Scientist: The target is a DUF1617 family protein from Vagococcus, possibly just one domain of it, and the binder is a nanobody.

Target sequence: MLLNLKNKQLVSIINFLNKLELKTKESRSRSKLSNLFTEKLEELQRDEKDLLVRFSNKDGEGNPVMIGQNYDIPQETENEWIEERTALLNETISVDCSELKVHTERLTSVLNELDMILKDEDAIAYDVLLDQLEKEGDE

Starting nanobody: QVQLQESGGGLVQAGGSLRLSCAVSGISFRLAFVYWYRQAPGKQRELVAIIFTPVGIRYADSAKGRFTISRDNTKNTVYLQMDNLKPEDTAVYYCNARLDGEDYWGQGTQVTVSS

Folding the sequences together gives this model.
């Protein structure tokens, strides 16, 4: 089973999964899937950092200018950076769950029986994740 | 539905401080950029500060050294700390969130600095 997600959906899906209060086996299945999404998030974070470094102001030694922990993004490069970042966030990635069939099935059951009030990012994350888990097989 | 709620405005004497808040809901806050603008009566809206994601910042010249923008991802809130306020800072302050080419605006909060 391949889950097709946009990079921008990873954080909200991980945060949603981590809010679930689950018993032993269900919690293990949640963690198995959350770990795969976290690996993809780490890839995204590296790519985001590369963009920030590329588009930030540089000091006399060629290092990014920092204001505290933040990159200084000048007006001159802001639009190009936003364009590249938007493209990165909207890229579709595939998460390979083929070795986790028991866990994807268990998590699907958890989500279908979930008794909690969902709003905002959690509602979106629930819909996106469940739609992917319940899609008919890959073609 | 996206909601931006500014708060923390009010009346303050010159030299005083205020902290504005912008609470954001209905979008992925961690992905959104947040801009603070201000508009004085009869003037055009002007940029004050920007906080980008994941970690980026810019200040307008008028704000440098006096204003500090920050964000709290656990509260989905952006702050504008305004120190050493001057009568010229009197304006309605607006937060603006941008995500995926869409703009979302709050209703504004009034800041009045008396001499």
């Amino acid at each position: 089973m391949l889950l097709n997600l946009k990079n921008k959906q990873l954080v909200s899906i991980i945060n949603f999964l981590n809010k679930l209060e689950l018993k032993t086996k269900e919690s293990r299945s949640r963690s198995k899937l959350s770990n795969l999404f976290t690996e993809k998030l780490e890839e995204l974070q590296r790519d985001e950092k590369d963009l920030l470094v590329r588009f930030s102001n540089k000091d006399g030694e060629g290092n990014p200018v920092m204001i505290g922990q933040n990159y200084d993004i000048p007006q001159e490069t802001e639009n190009e950076w936003i364009e590249e970042r938007t493209a990165l966030l909207n890229e579709t990635i595939s998460v390979d769950c083929s070795e986790l069939k028991v866990h994807t099935e268990r998590l699907t059951s958890v989500l279908n029986e979930l008794d909690m009030i969902l709003k905002d990012e959690d509602a979106i994350a629930y819909d996106v994740l469940l739609d992917q888990l319940e899609k008919e097989g890959d073609e | 539905q996206v909601q931006l709620q500014e708060s923390g405005g009010g009346l303050v004497q010159a030299g005083g401080s205020l902290r504005l808040s912008c609470a954001v809901s209905g979008i992925s806050f961690r992905l959104a950029f947040v801009y603070w603008y201000r508009q004085a009566p009869g003037k055009q809206r002007e940029l004050v500060a920007i906080i980008f994601t994941p970690v980026g910042i810019r200040y307008a010249d008028s704000a440098k050294g006096r204003f500090t923008i920050s964000r709290d991802n656990t509260k989905n809130t952006v702050y504008l700390q305004m120190d050493n306020l001057k009568p010229e800072d009197t304006a309605v302050y607006y937060c603006n969130a941008r995500l995926d080419g869409e703009d979302y605006w709050g209703q504004g909060t009034q800041v009045t600095v008396s001499s």

Where is the site?

Colleague: It spans helical target residues, including K8, E78, W81, R85 and E121, and a loop stretch from I67 to P74. Numbering is sequential along each chain, without an antibody scheme. All structures and binding effects here are computed predictions, not measurements.

Scientist: The starting nanobody is the current lead. What do its mutations Y35→T and I50→F do?

Colleague: They are predicted to diminish binding sharply, leaving no reliable pose. Y35 hydrogen-bonds to target E78, which I50 only grazes. Threonine is probably too short to reach, and phenylalanine may crowd that spot.

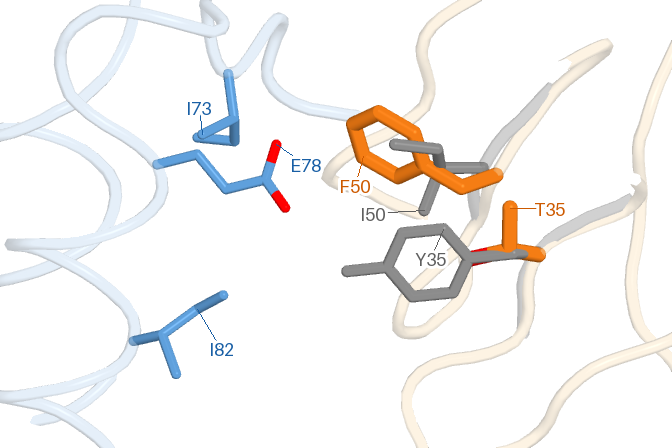
Y35→T and I50→F overlaid on the earlier pose near target E78, with old side chains gray, new ones orange and target residues blue. Dashes in these pictures mark polar contacts in a single prediction; a bond that most other predictions lack is treated as absent in the text.

Scientist: Next, L31→Y with D100→N?

Colleague: Expected affinity falls steeply, and the placement becomes uncertain. L31 rests against target K8 and L89, while D100 forms a salt bridge with K8. Asparagine removes that charge pairing, and tyrosine may be too bulky.

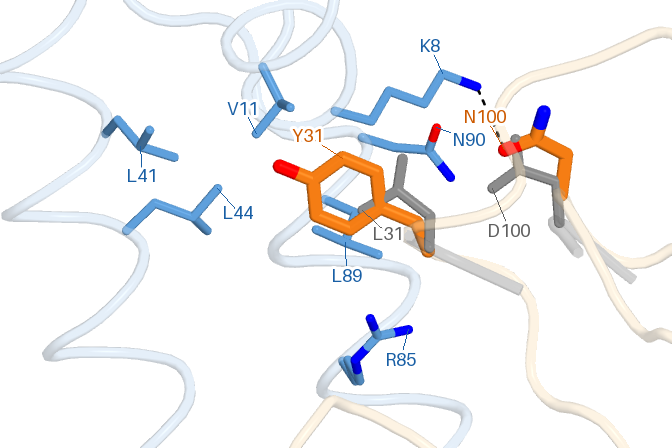
L31→Y and D100→N near target K8, R85 and L89.

Scientist: What about L31→E and T53→P?

Colleague: This pair is predicted to diminish binding greatly, with no dependable pose. T53 hydrogen-bonds to target R85 through backbone and side chain. Proline lacks the hydroxyl and constrains the backbone, while glutamate would put charge beside the target's nonpolar L89.

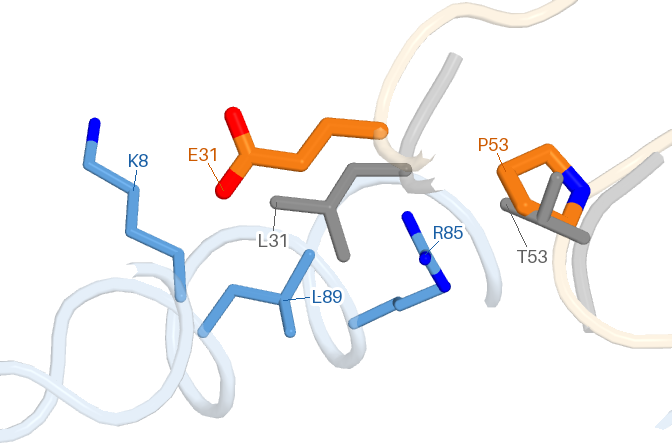
L31→E and T53→P near target K8, R85 and L89.

Scientist: And T53→H, P54→I and D100→E?

Colleague: A large reduction in affinity is expected, and the complex is poorly defined. Glutamate keeps the charge that pairs with target K8. Suspicion therefore falls on disturbing T53's bonds to target R85, or P54's fit against target E48 and L52.

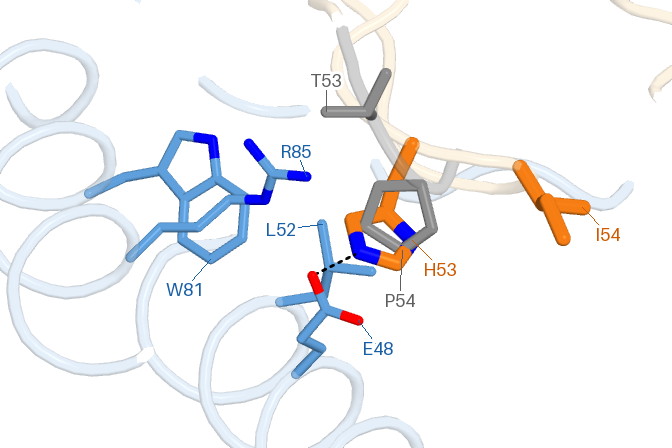
T53→H and P54→I near target E48, L52 and R85.

Scientist: How does the round with I27→R, F52→L and V55→Y go?

Colleague: Predicted binding drops heavily, without a trustworthy pose. I27 is peripheral, but F52 lies against target I73, E78 and W81, and V55 against target Y71. Leucine may underfill the first space and tyrosine overfill the second.

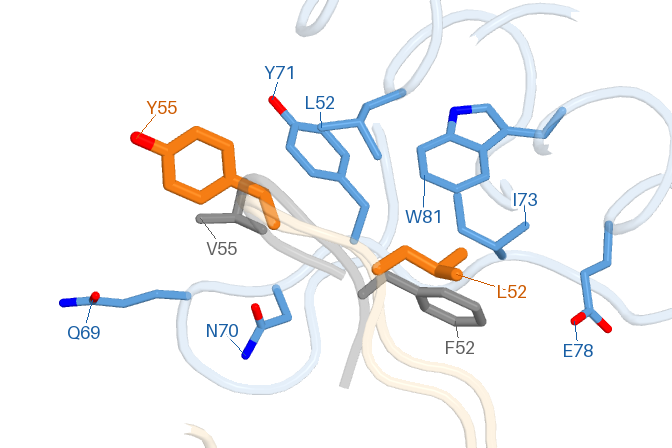
V55→Y and F52→L near target Y71, I73 and W81.

Scientist: What happens with G26→D and S28→T?

Colleague: They are expected to reduce affinity. Both original residues only skim the target. T28 gains hydrogen bonds to target E121, but D26 sits near target D120, where like charges may repel. The binder also loses backbone bonds from F29 to target E121 and from T53 to target R85.

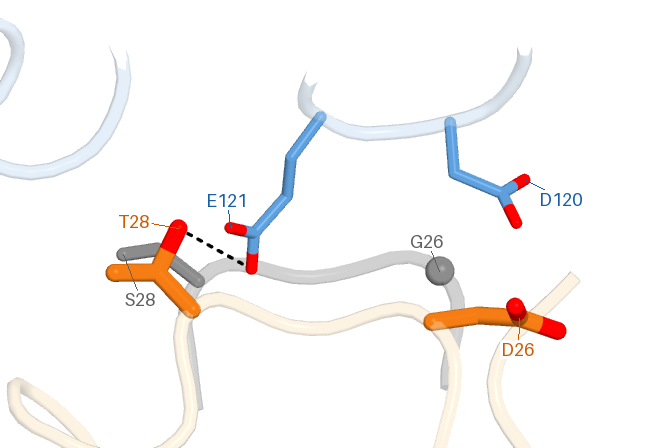
S28→T and G26→D near target D120 and E121.

Scientist: Suppose we combine R58→N and D100→N?

Colleague: That is predicted to diminish binding severely, and no pose is convincing. Both salt bridges, to target E78 and K8, lose their binder charge. Asparagine is also probably too short to copy R58's contacts with target Q75 and the I73 backbone.

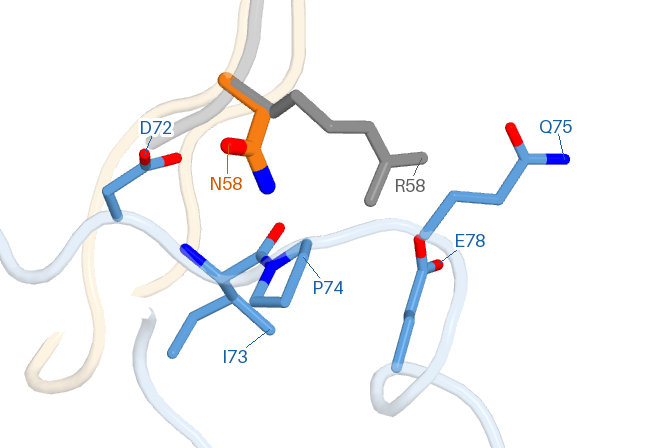
R58→N overlaid on the earlier pose near target I73, Q75 and E78.

Scientist: S28→P with L31→F?

Colleague: Affinity is expected to be much reduced, with the placement unresolved. S28 hardly meets target E121, but proline could reshape CDR1. Phenylalanine stays hydrophobic, yet may not fit where leucine meets target K8 and L89.

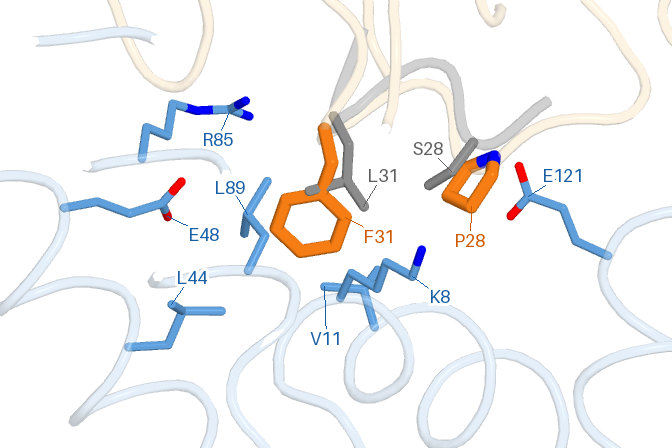
L31→F and S28→P near target K8, L89 and E121.

Scientist: What comes of R30→W, G56→N and R58→H?

Colleague: A major loss of predicted binding, and no credible pose. The arginines pair with target E121 and E78 respectively, and G56's backbone bonds to target N70. Histidine lacks arginine's reach and dependable charge, while added bulk at the other positions could also contribute.

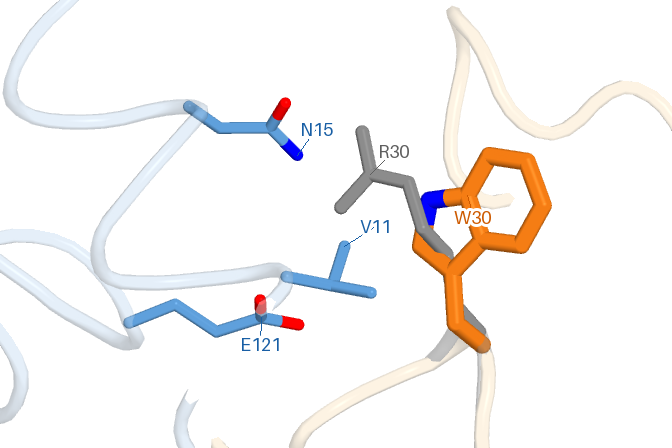
R30→W overlaid on the earlier pose near target V11 and E121.

Scientist: Now F33→L, V55→L and G56→E?

Colleague: Together they are expected to reduce affinity markedly, leaving the pose in doubt. F33 covers target W81, I82 and R85. V55 and G56 make backbone bonds to target Y71 and N70, an arrangement that larger side chains might distort.

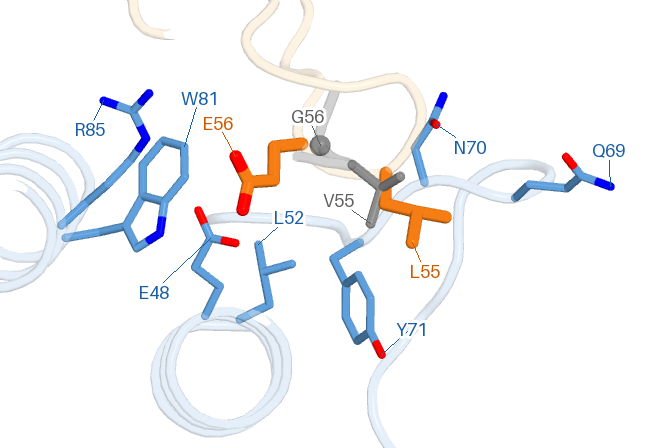
V55→L and G56→E near target N70 and Y71.

Scientist: And R30→L, V55→L and G56→R?

Colleague: Predicted binding again diminishes greatly, with no settled pose. Leucine cannot make R30's salt bridge to target E121. Since both charges at binder position 56 fare badly, size or backbone shape may matter more, though V55→L accompanies both.

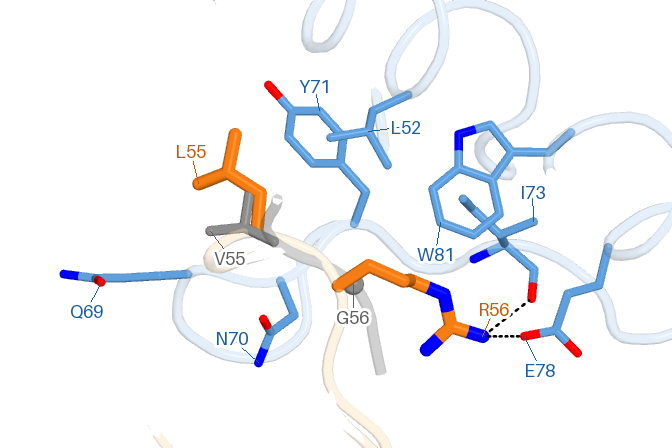
G56→R and V55→L near target N70, Y71 and W81.

Scientist: What about F33→L with F52→Y?

Colleague: These are predicted to diminish binding. Y52 retains phenylalanine's packing and adds a hydrogen bond to target E78. However, L33 keeps target W81 and I82 but loses R85, and binder R30 leaves target V11. Those losses may outweigh the gain.

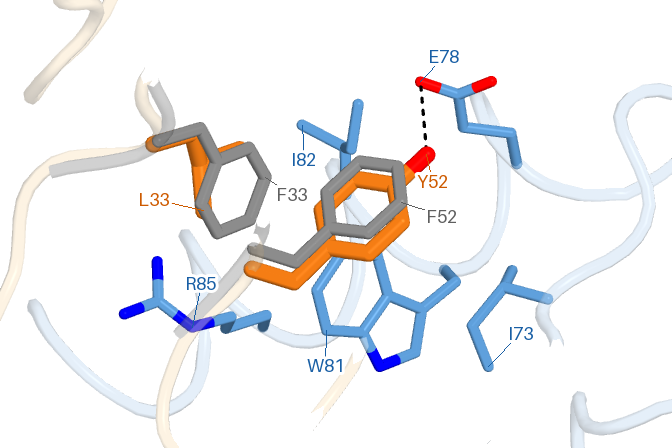
F52→Y and F33→L near target E78, W81 and R85.

Scientist: How do L31→A, F33→Y and F52→V compare?

Colleague: Expected affinity is reduced. A31 gives up most of leucine's contact, and V52 touches target W81 and R85 but loses I73 and E78. Y33 trades packing on target W81 and R85 for hydrogen bonds to T86 and the I82 backbone. Binder G56 also loses its bond to target N70. The new polar contacts apparently cannot compensate.

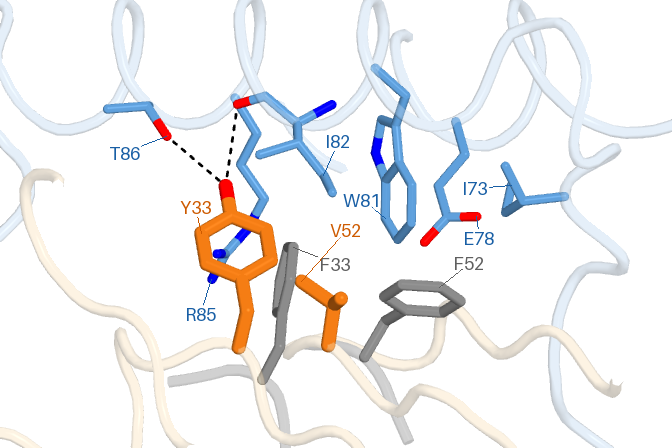
F33→Y and F52→V near target W81, I82 and T86.

Scientist: Then L31→V, Y35→W and G56→L?

Colleague: They are predicted to diminish binding drastically, with no reliable placement. Valine shortens the reach toward target K8 and L89, tryptophan removes the hydroxyl available to target E78, and leucine may strain the backbone beside target N70.

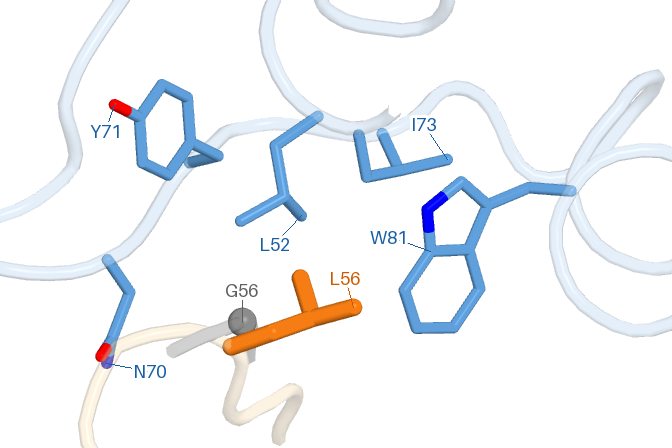
G56→L near target N70, Y71 and W81.

Scientist: What of S28→K, F33→Y and R58→Y?

Colleague: Expected affinity drops far below the current lead's, and the pose is unclear. S28 makes little contact, and Y33 allows a pose in an earlier round. That suggests, without proving, that losing R58's salt bridge to target E78 matters.

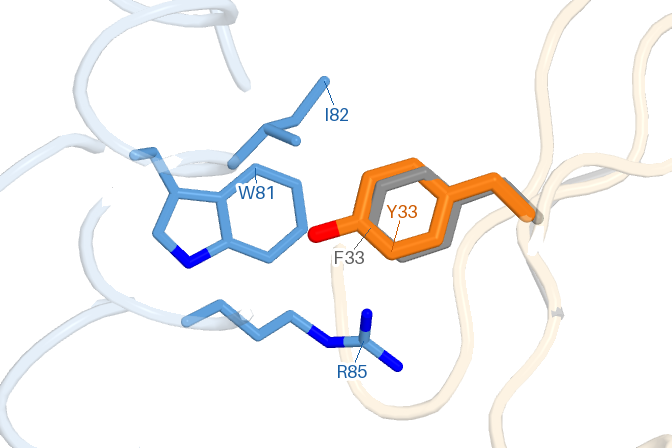
F33→Y overlaid on the earlier pose near target W81, I82 and R85.

Scientist: And V55→S with D100→E?

Colleague: This is predicted to boost binding greatly and becomes the current lead. S55 keeps the backbone bond to target Y71 without valine's packing, and E100 keeps the salt bridge to target K8. Binder Y59 gains contact with target I67, although L31 loses its packing and F29 its backbone bond. Smaller serine or longer glutamate might ease the fit, but the contacts don't explain so large a gain.

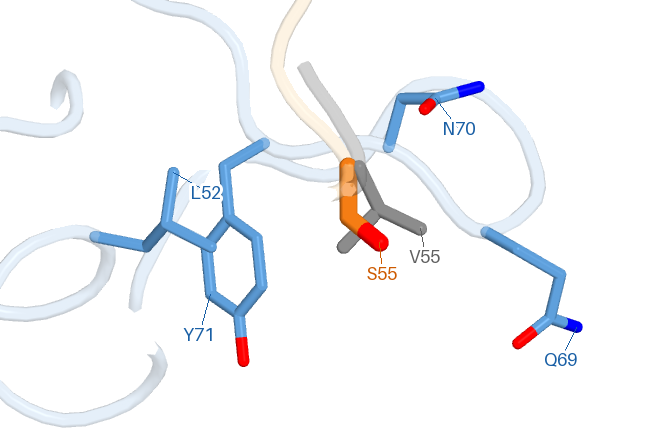
V55→S near target N70 and Y71.

Scientist: From there, what do R30→D, F33→D and I57→V do?

Colleague: They are expected to enhance affinity, and all carry forward into the current lead. D33 replaces aromatic packing with a salt bridge to target R85, a plausible source of the gain. V57 preserves isoleucine's packing on target I67 and N70 and its backbone bonds to Y71 and I73. D30 still touches target V11 but faces like-charged E121, so the old salt bridge seems dispensable here. Binder S28 and L31 gain packing, while L31, T53 and R58 lose hydrogen bonds.

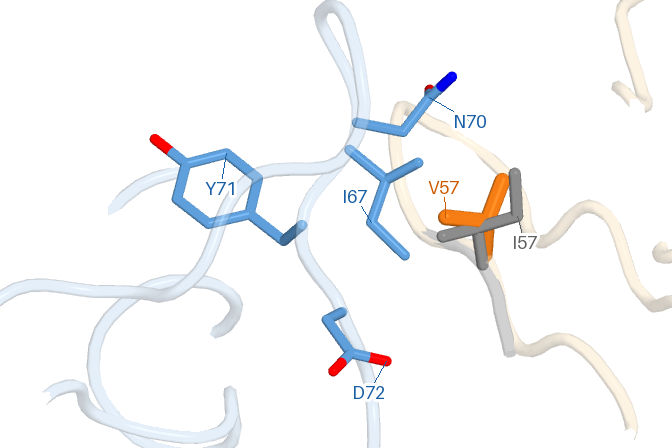
I57→V near target I67, N70 and Y71.

Scientist: What about F29→Y and F52→W?

Colleague: Predicted binding is essentially unchanged, so neither is kept. W52 extends phenylalanine's packing to target I82, while Y29 loses the backbone bond to target E121 that F29 has regained. Binder T53 adds a hydrogen bond to target R85, and S55 touches target N70. Gains and losses may cancel.

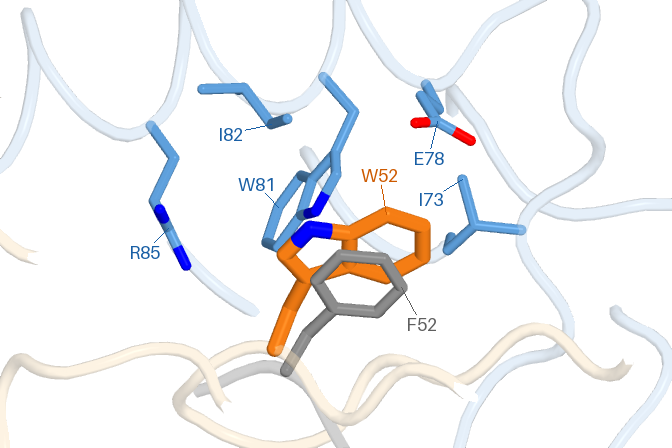
F52→W near target I73, W81 and I82.

Scientist: Which design is best overall?

Colleague: The one carrying R30→D, F33→D, V55→S, I57→V and D100→E. Its modelled interface is confident, and it is predicted to bind far better than the start.

Final nanobody: QVQLQESGGGLVQAGGSLRLSCAVSGISFDLADVYWYRQAPGKQRELVAIIFTPSGVRYADSAKGRFTISRDNTKNTVYLQMDNLKPEDTAVYYCNARLEGEDYWGQGTQVTVSS

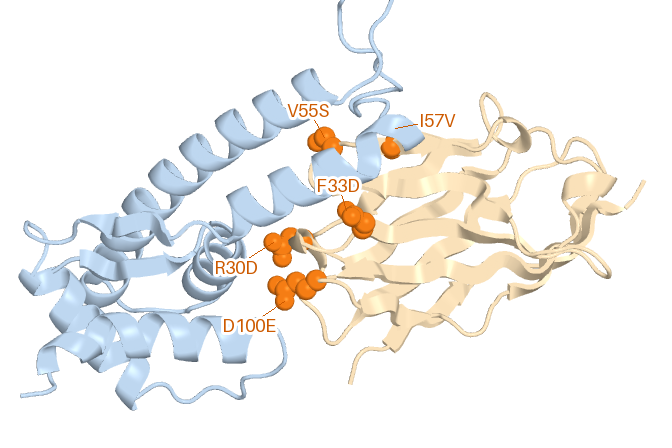
The final complex, with the target pale blue, the binder pale orange and side chains that differ from the start as orange spheres.

Scientist: So what does this target want from a binder?

Colleague: The predictions favor complementary charges: binder D33 against target R85, R58 against E78, and E100 against K8. They favor an aromatic at binder position 52 over target I73 and W81, leucine at 31 beside target L89, and Y35 bonding to target E78. In CDR2, they favor keeping T53, P54 and G56, with small S55 and V57 pairing their backbones with the target loop around Y71.

They disfavor bulk at binder positions 55 and 56, neutralizing 58 or 100, and an acid at 26 beside target D120. Every round combines mutations, so these preferences remain inferences.